Side-chain substitutions in a nanobody directed at an LprI family protein

The helical surface considered here mixes acidic and basic side chains with exposed aromatic and aliphatic ones. A binder must cover the nonpolar patches while supplying partners for the polar groups that it removes from water. The target is a lysozyme inhibitor LprI family protein from Bacillaceae, possibly a single domain of it, and the binder is a 125-residue nanobody. All structures and binding outcomes are computational predictions, and none comes from an assay.

Target sequence: MKEKYVKKINETKSEVEKLEATDSSTYALKKVEDDRWEIWDKLLNEIYGALKEQLSAEEMDQLKEEQRNWIKNRDERALEASLKYKGGTQEHLEYSAVSANITEERCYELVEDYMK

Starting nanobody: EVQLVESGGGLVQPGGSLRLSCAASGFTFSTSSLAWFRQAPGKEREGVSGIIIRLDLTYYADSVKGRFTISSDNAKNTVYLQMNSLRPEDTAVYYCARSRGQQLVSILAGFYDYWGKGTLVTVSS

The two are predicted to dock like this:
Amino acid sequence: MKEKYVKKINETKSEVEKLEATDSSTYALKKVEDDRWEIWDKLLNEIYGALKEQLSAEEMDQLKEEQRNWIKNRDERALEASLKYKGGTQEHLEYSAVSANITEERCYELVEDYMK
Amino acid sequence: EVQLVESGGGLVQPGGSLRLSCAASGFTFSTSSLAWFRQAPGKEREGVSGIIIRLDLTYYADSVKGRFTISSDNAKNTVYLQMNSLRPEDTAVYYCARSRGQQLVSILAGFYDYWGKGTLVTVSS
């Protein structure tokens, strides 16, 4: 299971690296970061689903609580980063960029900490 | 097609209760994140409560904690907002929205890609 999802993470990273903004505007950069965030969120949801099918009920209870706390932490960190740019597309851009980075990291963490 | 249909709004006295429903279709409900937003006249739309259904993880704005409860029913593809101890400042149009992400509860309305038409809640003597 672990080797399968390490490969999926590497494939996802390659997919994300192919994303290109149509120009240098904040709007185009926001679109890239939104897409990157959605791609990592999709993989994270898949990894969590795989773990739910394979872990014991006790292990899943622990993972569920860790995931709930992780989401609160991610959202706080993304909000803090975005506060430099109150209002407008720059605020959303920064929120998306930070959320995507943290979500990518969580994919690695779940595979390393919970998969064999 | 994605649809979110709110119902359950109405006129209620202060201290009363209402239950809002958001019937969802056109997407996988059990792995979704949904939220209630509200907008009072002359004010910005604000997040009220959200749920990540798979994690049973809920969020509440400080102004509604202890009074409102969000829940879901997977069999009916429906999210509920139980509103107790209603106050005049709760008067608003309430909107159901679906998050672009499955693992996200966000205060930024821009992270929600589908919105219901809203249901009016009026709290008045």

Residues are numbered sequentially along each chain, not by an antibody scheme. In the starting model, the binder's CDR2 lies against target N45, Y48, Q67, R68 and I71. Its CDR3 spans target D34, W37, E38, D41, N45 and R74 and extends to H92, Y95 and S96. Every substitution is in the binder, and each variant is made from and compared with the working design, the best sequence up to that point.

With G110->N in CDR3, predicted binding deteriorates relative to the starting design. The glycine only grazes target H92, and the asparagine only grazes target K30 and D34, so the added amide finds no firm partner. Binder F111 also loses its packing against H92, suggesting that a side chain here disturbs its neighbor. G110 stays.

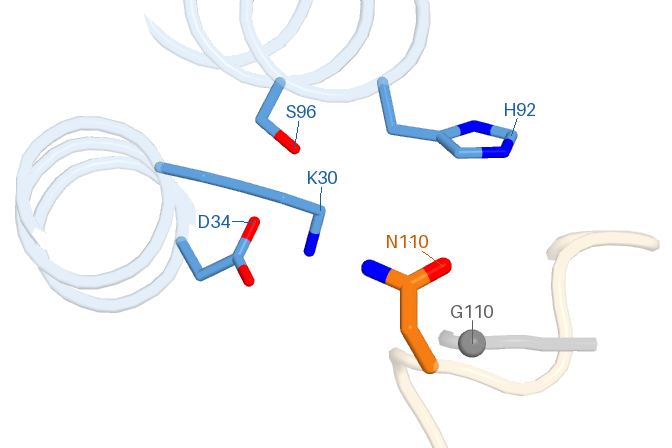
G110->N near target K30, D34, H92 and S96, with the old side chain in gray, the new one in orange and target residues in blue. Throughout, dashed lines are the polar contacts of just the one model drawn; only those that persist from model to model count as bonds in the text.

L57->F in CDR2 brings predicted binding down. The leucine rests against target R68 and I71, while the phenylalanine also reaches Y48, K64 and Q67. The pose shifts, however: binder L104 gains contact with target D41, and binder F111 leaves target H92. The rearrangement may cost more than the wider contact returns, and L57 is retained.

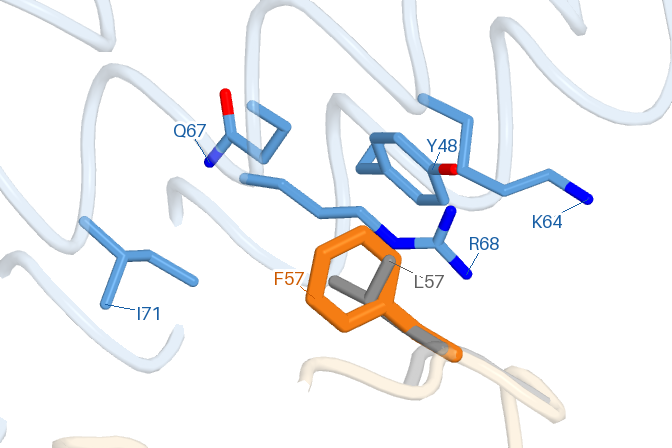
L57->F with target Y48, K64, Q67, R68 and I71, the old binder superposed on the new pose.

G101->V in CDR3 probably makes a better binder, according to the model. Where glycine scarcely meets target W37 and D41, valine lies against both and against E38. A small branched side chain plausibly fills vacant space beside the indole of W37. Binder F111 trades target Y95 for D34, and binder R100 loses its salt bridge to D34. V101 enters the working design.

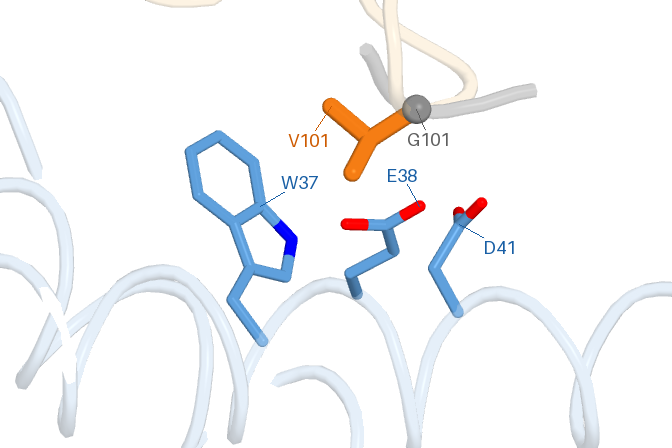
G101->V with target W37, E38 and D41.

The modeled complex suggests that Q102->K/I107->Q, both in CDR3, loosens binding. Lysine keeps the glutamine's backbone hydrogen bond to target D41 and its contact with N45, but loses the backbone bond to R74 and forms no salt bridge. Position 107 goes from a marginal contact with target E91 to no stable contact. Binder R100 and Q103 gain polar interactions, whereas binder V101 leaves target E38 and binder L108 leaves target H92 and Y95. The lost packing may outweigh the gains, though neither substitution can be blamed individually. Both are discarded.

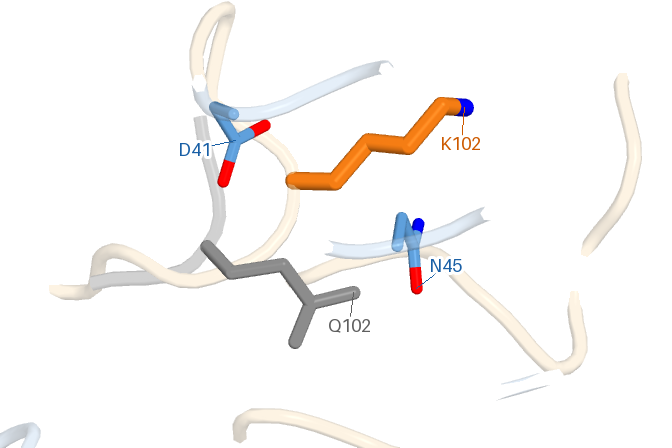
Q102->K with target D41 and N45.

Were the binder to take on L57->P/F111->I, in CDR2 and CDR3, the predicted result would be essentially no change in binding. Proline keeps contact with target R68 but gives up I71 and K72, and the neighboring binder D56 loses its backbone hydrogen bond to R68. Isoleucine covers target D34 and W37 as phenylalanine does, without reaching H92, and binder R100 settles against D34. The interface appears to tolerate smaller residues at this pair of positions, but the working design is unchanged.

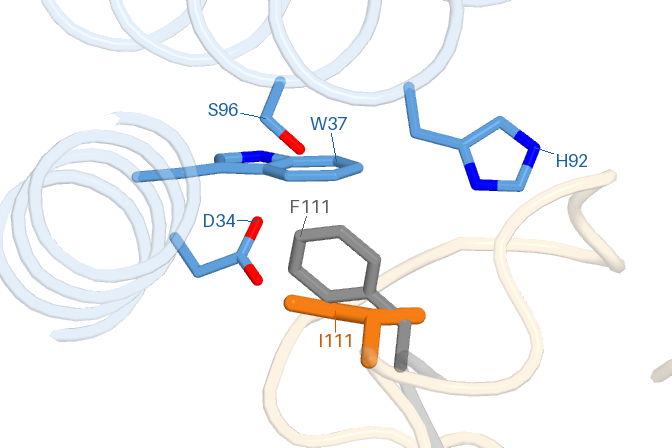
F111->I with target D34, W37, H92 and S96.

With Q103->L/L104->S in CDR3, predicted binding improves. In the working design, Q103 is only loosely associated with target W37, R74 and D75, and L104 with target I71, K72 and D75. The new L103 lies against target L44 and N45, its backbone hydrogen-bonded to D41 and R74, while S104 sits against W37. Binder R100 regains its salt bridge to target D34 but leaves E38, and binder F111 moves from D34 back to Y95. The pair seems to seat the loop more closely, with a nonpolar side chain facing L44. The two effects cannot be separated, and both substitutions are carried forward.

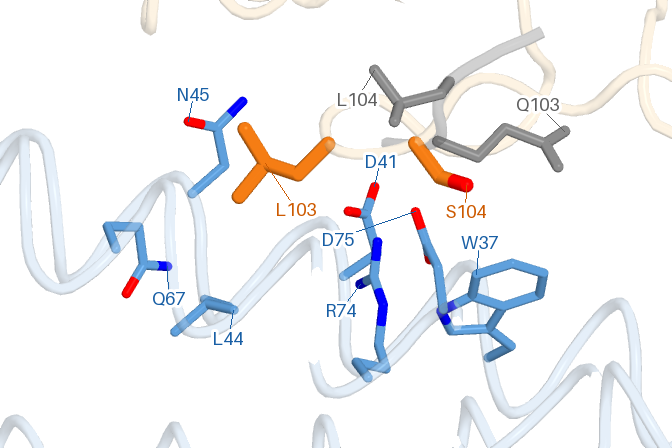
Q103->L/L104->S with target W37, D41, L44, N45, Q67, R74 and D75, the old binder superposed on the new pose.

L55->E/F111->Y, in CDR2 and CDR3, lowers predicted binding. Glutamate preserves the backbone hydrogen bond to target R68 and the contact with Q67, but exchanges Y48 for I71 and makes no salt bridge. Tyrosine stays on target W37 and adds a hydrogen bond to S96, while losing H92 and Y95. An unpaired carboxylate beside nonpolar surface and reduced aromatic packing are both plausible costs. Neither substitution is kept.

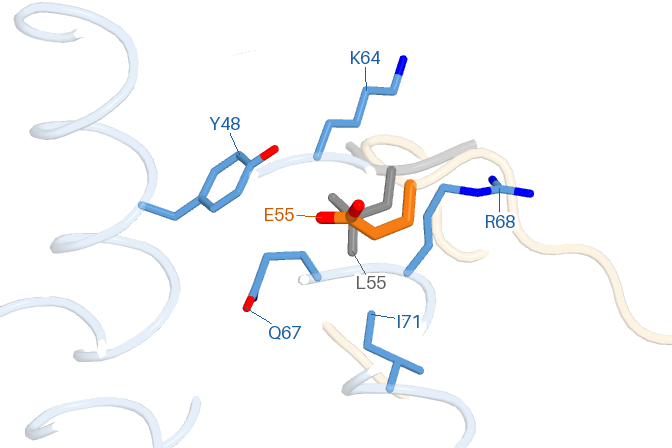
L55->E with target Y48, K64, Q67, R68 and I71.

T31->S in CDR1 probably yields a worse binder in the model. The threonine backbone hydrogen-bonds to target N45, which the serine merely brushes. Because the bond comes from the main chain, the methyl group of threonine may act indirectly, by steadying the local conformation. T31 remains.

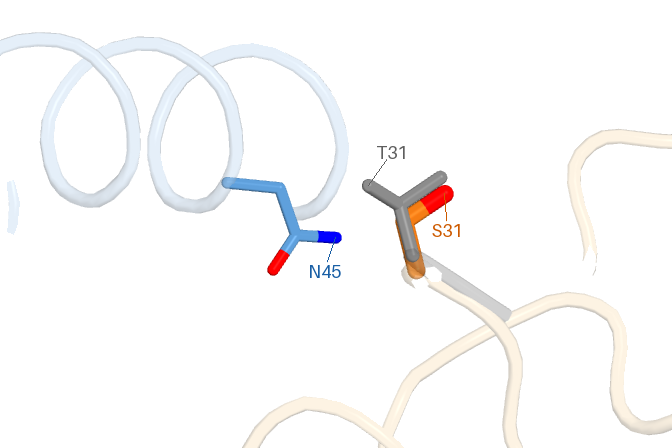
T31->S beside target N45.

The modeled complex suggests that R54->V/F111->W, in CDR2 and CDR3, leaves binding about the same. Valine keeps the arginine's contact with target Y48 but loses its hydrogen bonds to N45. Tryptophan retains target W37 and H92 and exchanges Y95 for D34, while binder L55 gains target I71. Either the lost hydrogen bonds contribute little or the new packing offsets them. The pair is not adopted.

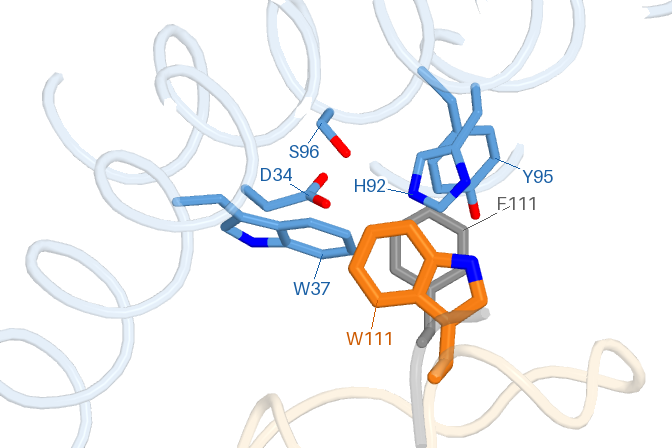
F111->W with target D34, W37, H92, Y95 and S96.

Were the binder to take on F111->R alone, the predicted result would be an improvement in binding. The phenylalanine's packing against target W37, H92 and Y95 gives way to a salt bridge with D34 and a hydrogen bond to S96. Binder R100 relinquishes its own bridge to D34, and binder L55 gains target I71. The long, charged side chain appears to suit this polar edge of the site, despite the nearby like charge of target K30. R111 joins the working design.

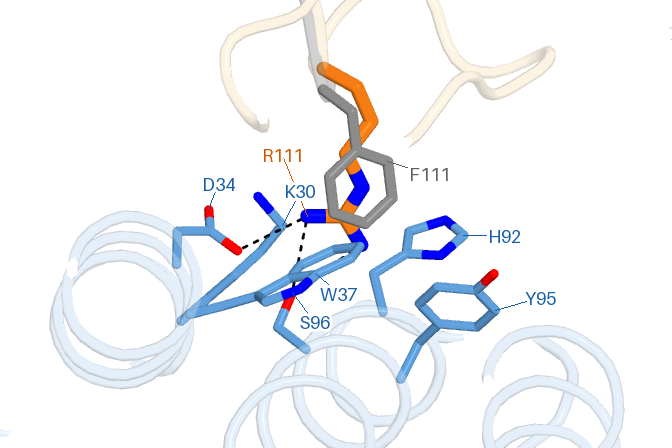
F111->R with target K30, D34, W37, H92, Y95 and S96.

With S104->V in CDR3, predicted binding deteriorates. Both residues lie against target W37, so the local contact does not explain the result. Elsewhere, binder L55 loses target I71 and binder L108 loses target H92, which may mean that the branched side chain slightly alters how the nanobody sits. S104 is retained.

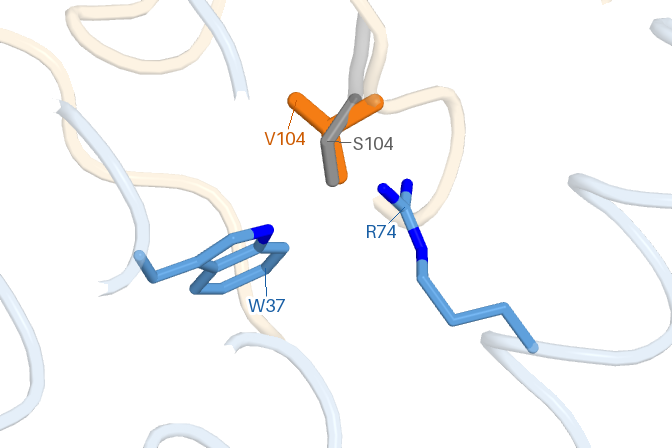
S104->V with target W37 and R74.

L103->V in CDR3 sends predicted binding sharply down. The backbone hydrogen bonds to target D41 and R74 disappear along with the packing against L44 and N45, leaving only glancing contact with I71 and R74. Valine is shorter than leucine and branches next to the main chain, so it may neither reach L44 nor support the same loop conformation. Hydrophobicity alone seems insufficient, and L103 stays.

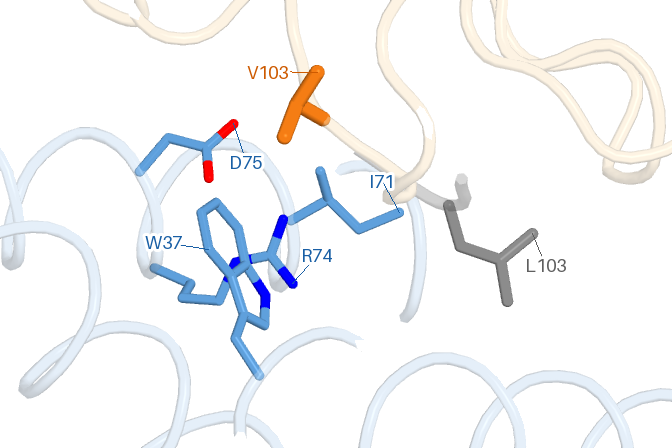
L103->V with target W37, I71, R74 and D75, the old binder superposed on the new pose.

L57->V in CDR2 is probably a neutral change in the model. The shorter side chain still meets target R68 but no longer reaches I71, and binder R111 loses its salt bridge to target D34. Neither contact appears indispensable on its own. The working design keeps L57.

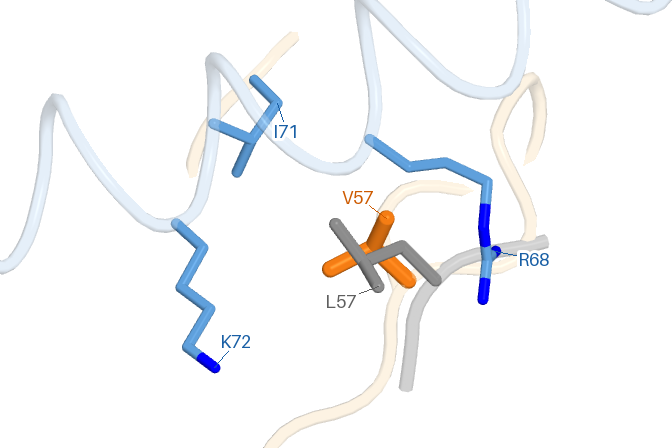
L57->V with target R68, I71 and K72.

The modeled complex suggests that D56->E in CDR2 does not appreciably change binding. The backbone hydrogen bond to target R68 persists, and the longer side chain forms a salt bridge with target K64. An ion pair at the rim of an interface competes with water and restricts flexible side chains, which may explain the lack of benefit. D56 is kept.

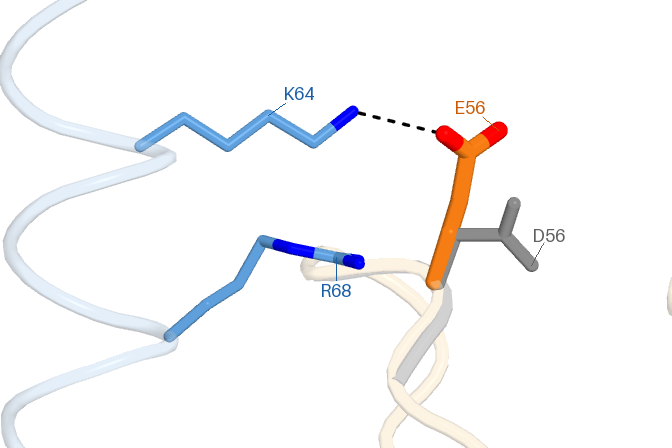
D56->E with target K64 and R68.

Were the binder to take on D56->F instead, the predicted result would be a large loss of binding. The backbone bond to target R68 is lost, and the ring makes only slight contact with K64. Binder L55 and L108 also lose target I71 and H92, respectively. A bulky nonpolar group seems poorly matched to this basic patch, where either acidic residue is accommodated. The variant is discarded.

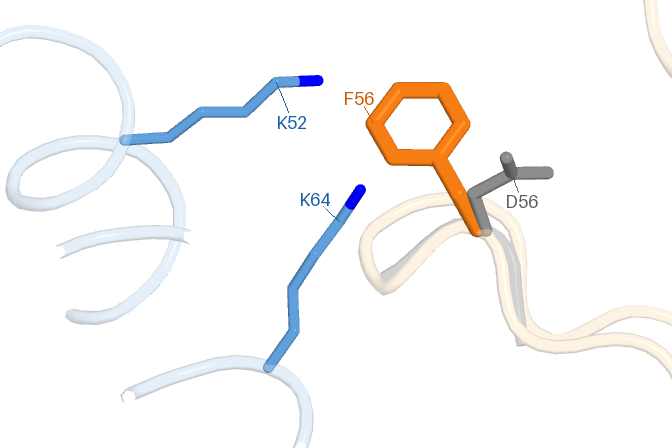
D56->F with target K52 and K64, the old binder superposed on the new pose.

With L103->F in CDR3, predicted binding holds steady. Phenylalanine preserves the backbone bonds to target D41 and R74 and the packing against L44 and N45, and extends to Y48, Q67 and I71. Binder Q102 gains packing against target N45 and binder L55 shifts its packing from target I71 to R68, but binder T31 loses its hydrogen bond to N45. Gains and losses may cancel, and L103 remains.

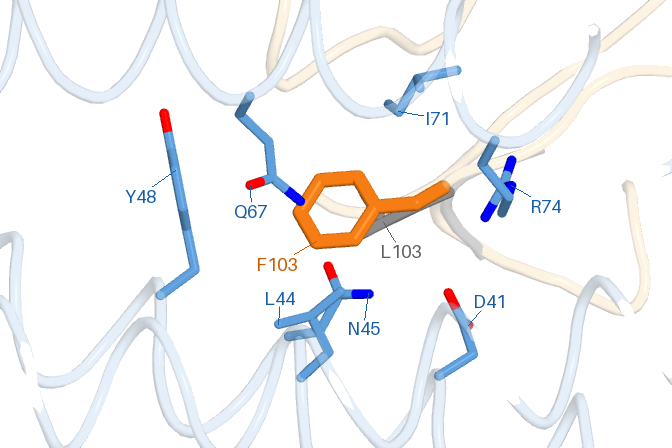
L103->F with target D41, L44, N45, Y48, Q67, I71 and R74.

L57->Y in CDR2 leaves predicted binding flat. Tyrosine keeps the leucine's contacts with target R68 and I71 and adds K72. Since this ring is tolerated, size alone cannot explain the phenylalanine result, which more likely reflects that variant's shifted pose. L57 is retained.

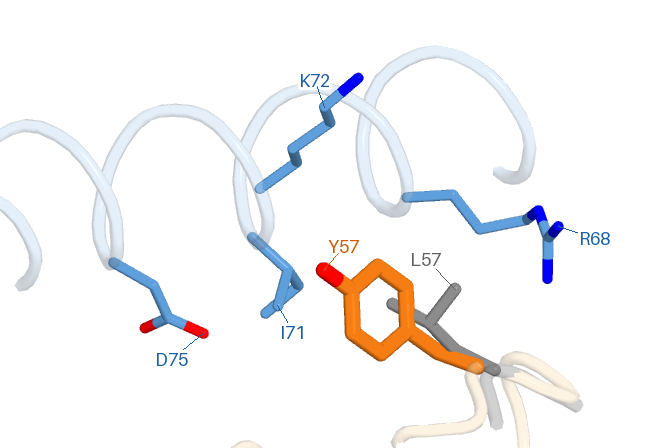
L57->Y with target R68, I71, K72 and D75.

The best design overall carries G101->V/Q103->L/L104->S/F111->R, all in CDR3. It is predicted to bind far better than the starting nanobody, and its interface is modeled with confidence.

Final nanobody: EVQLVESGGGLVQPGGSLRLSCAASGFTFSTSSLAWFRQAPGKEREGVSGIIIRLDLTYYADSVKGRFTISSDNAKNTVYLQMNSLRPEDTAVYYCARSRVQLSVSILAGRYDYWGKGTLVTVSS

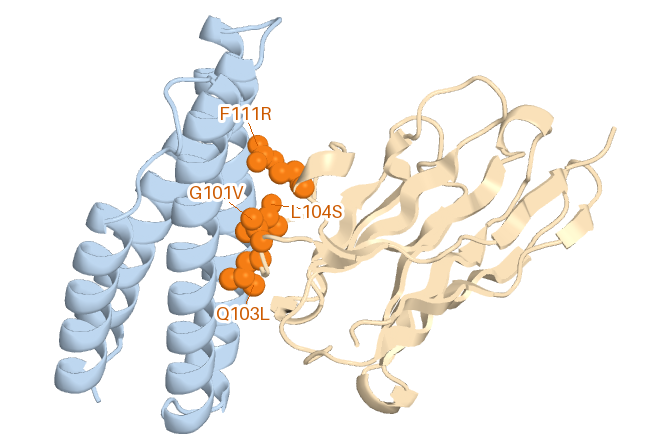
The final complex, with the target in pale blue, the binder in pale orange and the side chains that differ from the start as orange spheres.

The predictions favor a CDR3 seated closely against target W37, D41, L44, N45 and R74. Binder position 103 needs a nonpolar side chain long enough to reach L44 while its backbone bonds to D41 and R74, a role that leucine or phenylalanine fills. Valine at binder 101 and serine at 104 suit the surface around W37, with Q102 hydrogen-bonding to D41 and N45. At binder 111, arginine directed toward target D34 and S96 is preferred to phenylalanine. In CDR2, the favored arrangement keeps L55 against target Y48, Q67 and I71 and an acidic residue at 56 near target K64 and R68, while position 57 accepts several side chains without gain. The models argue against valine at binder 103 and phenylalanine at 56 most strongly, and also against valine at 104, phenylalanine at 57, asparagine at 110 and serine at 31. Added contacts, whether salt bridges or aromatic packing, do not by themselves guarantee tighter predicted binding to this target.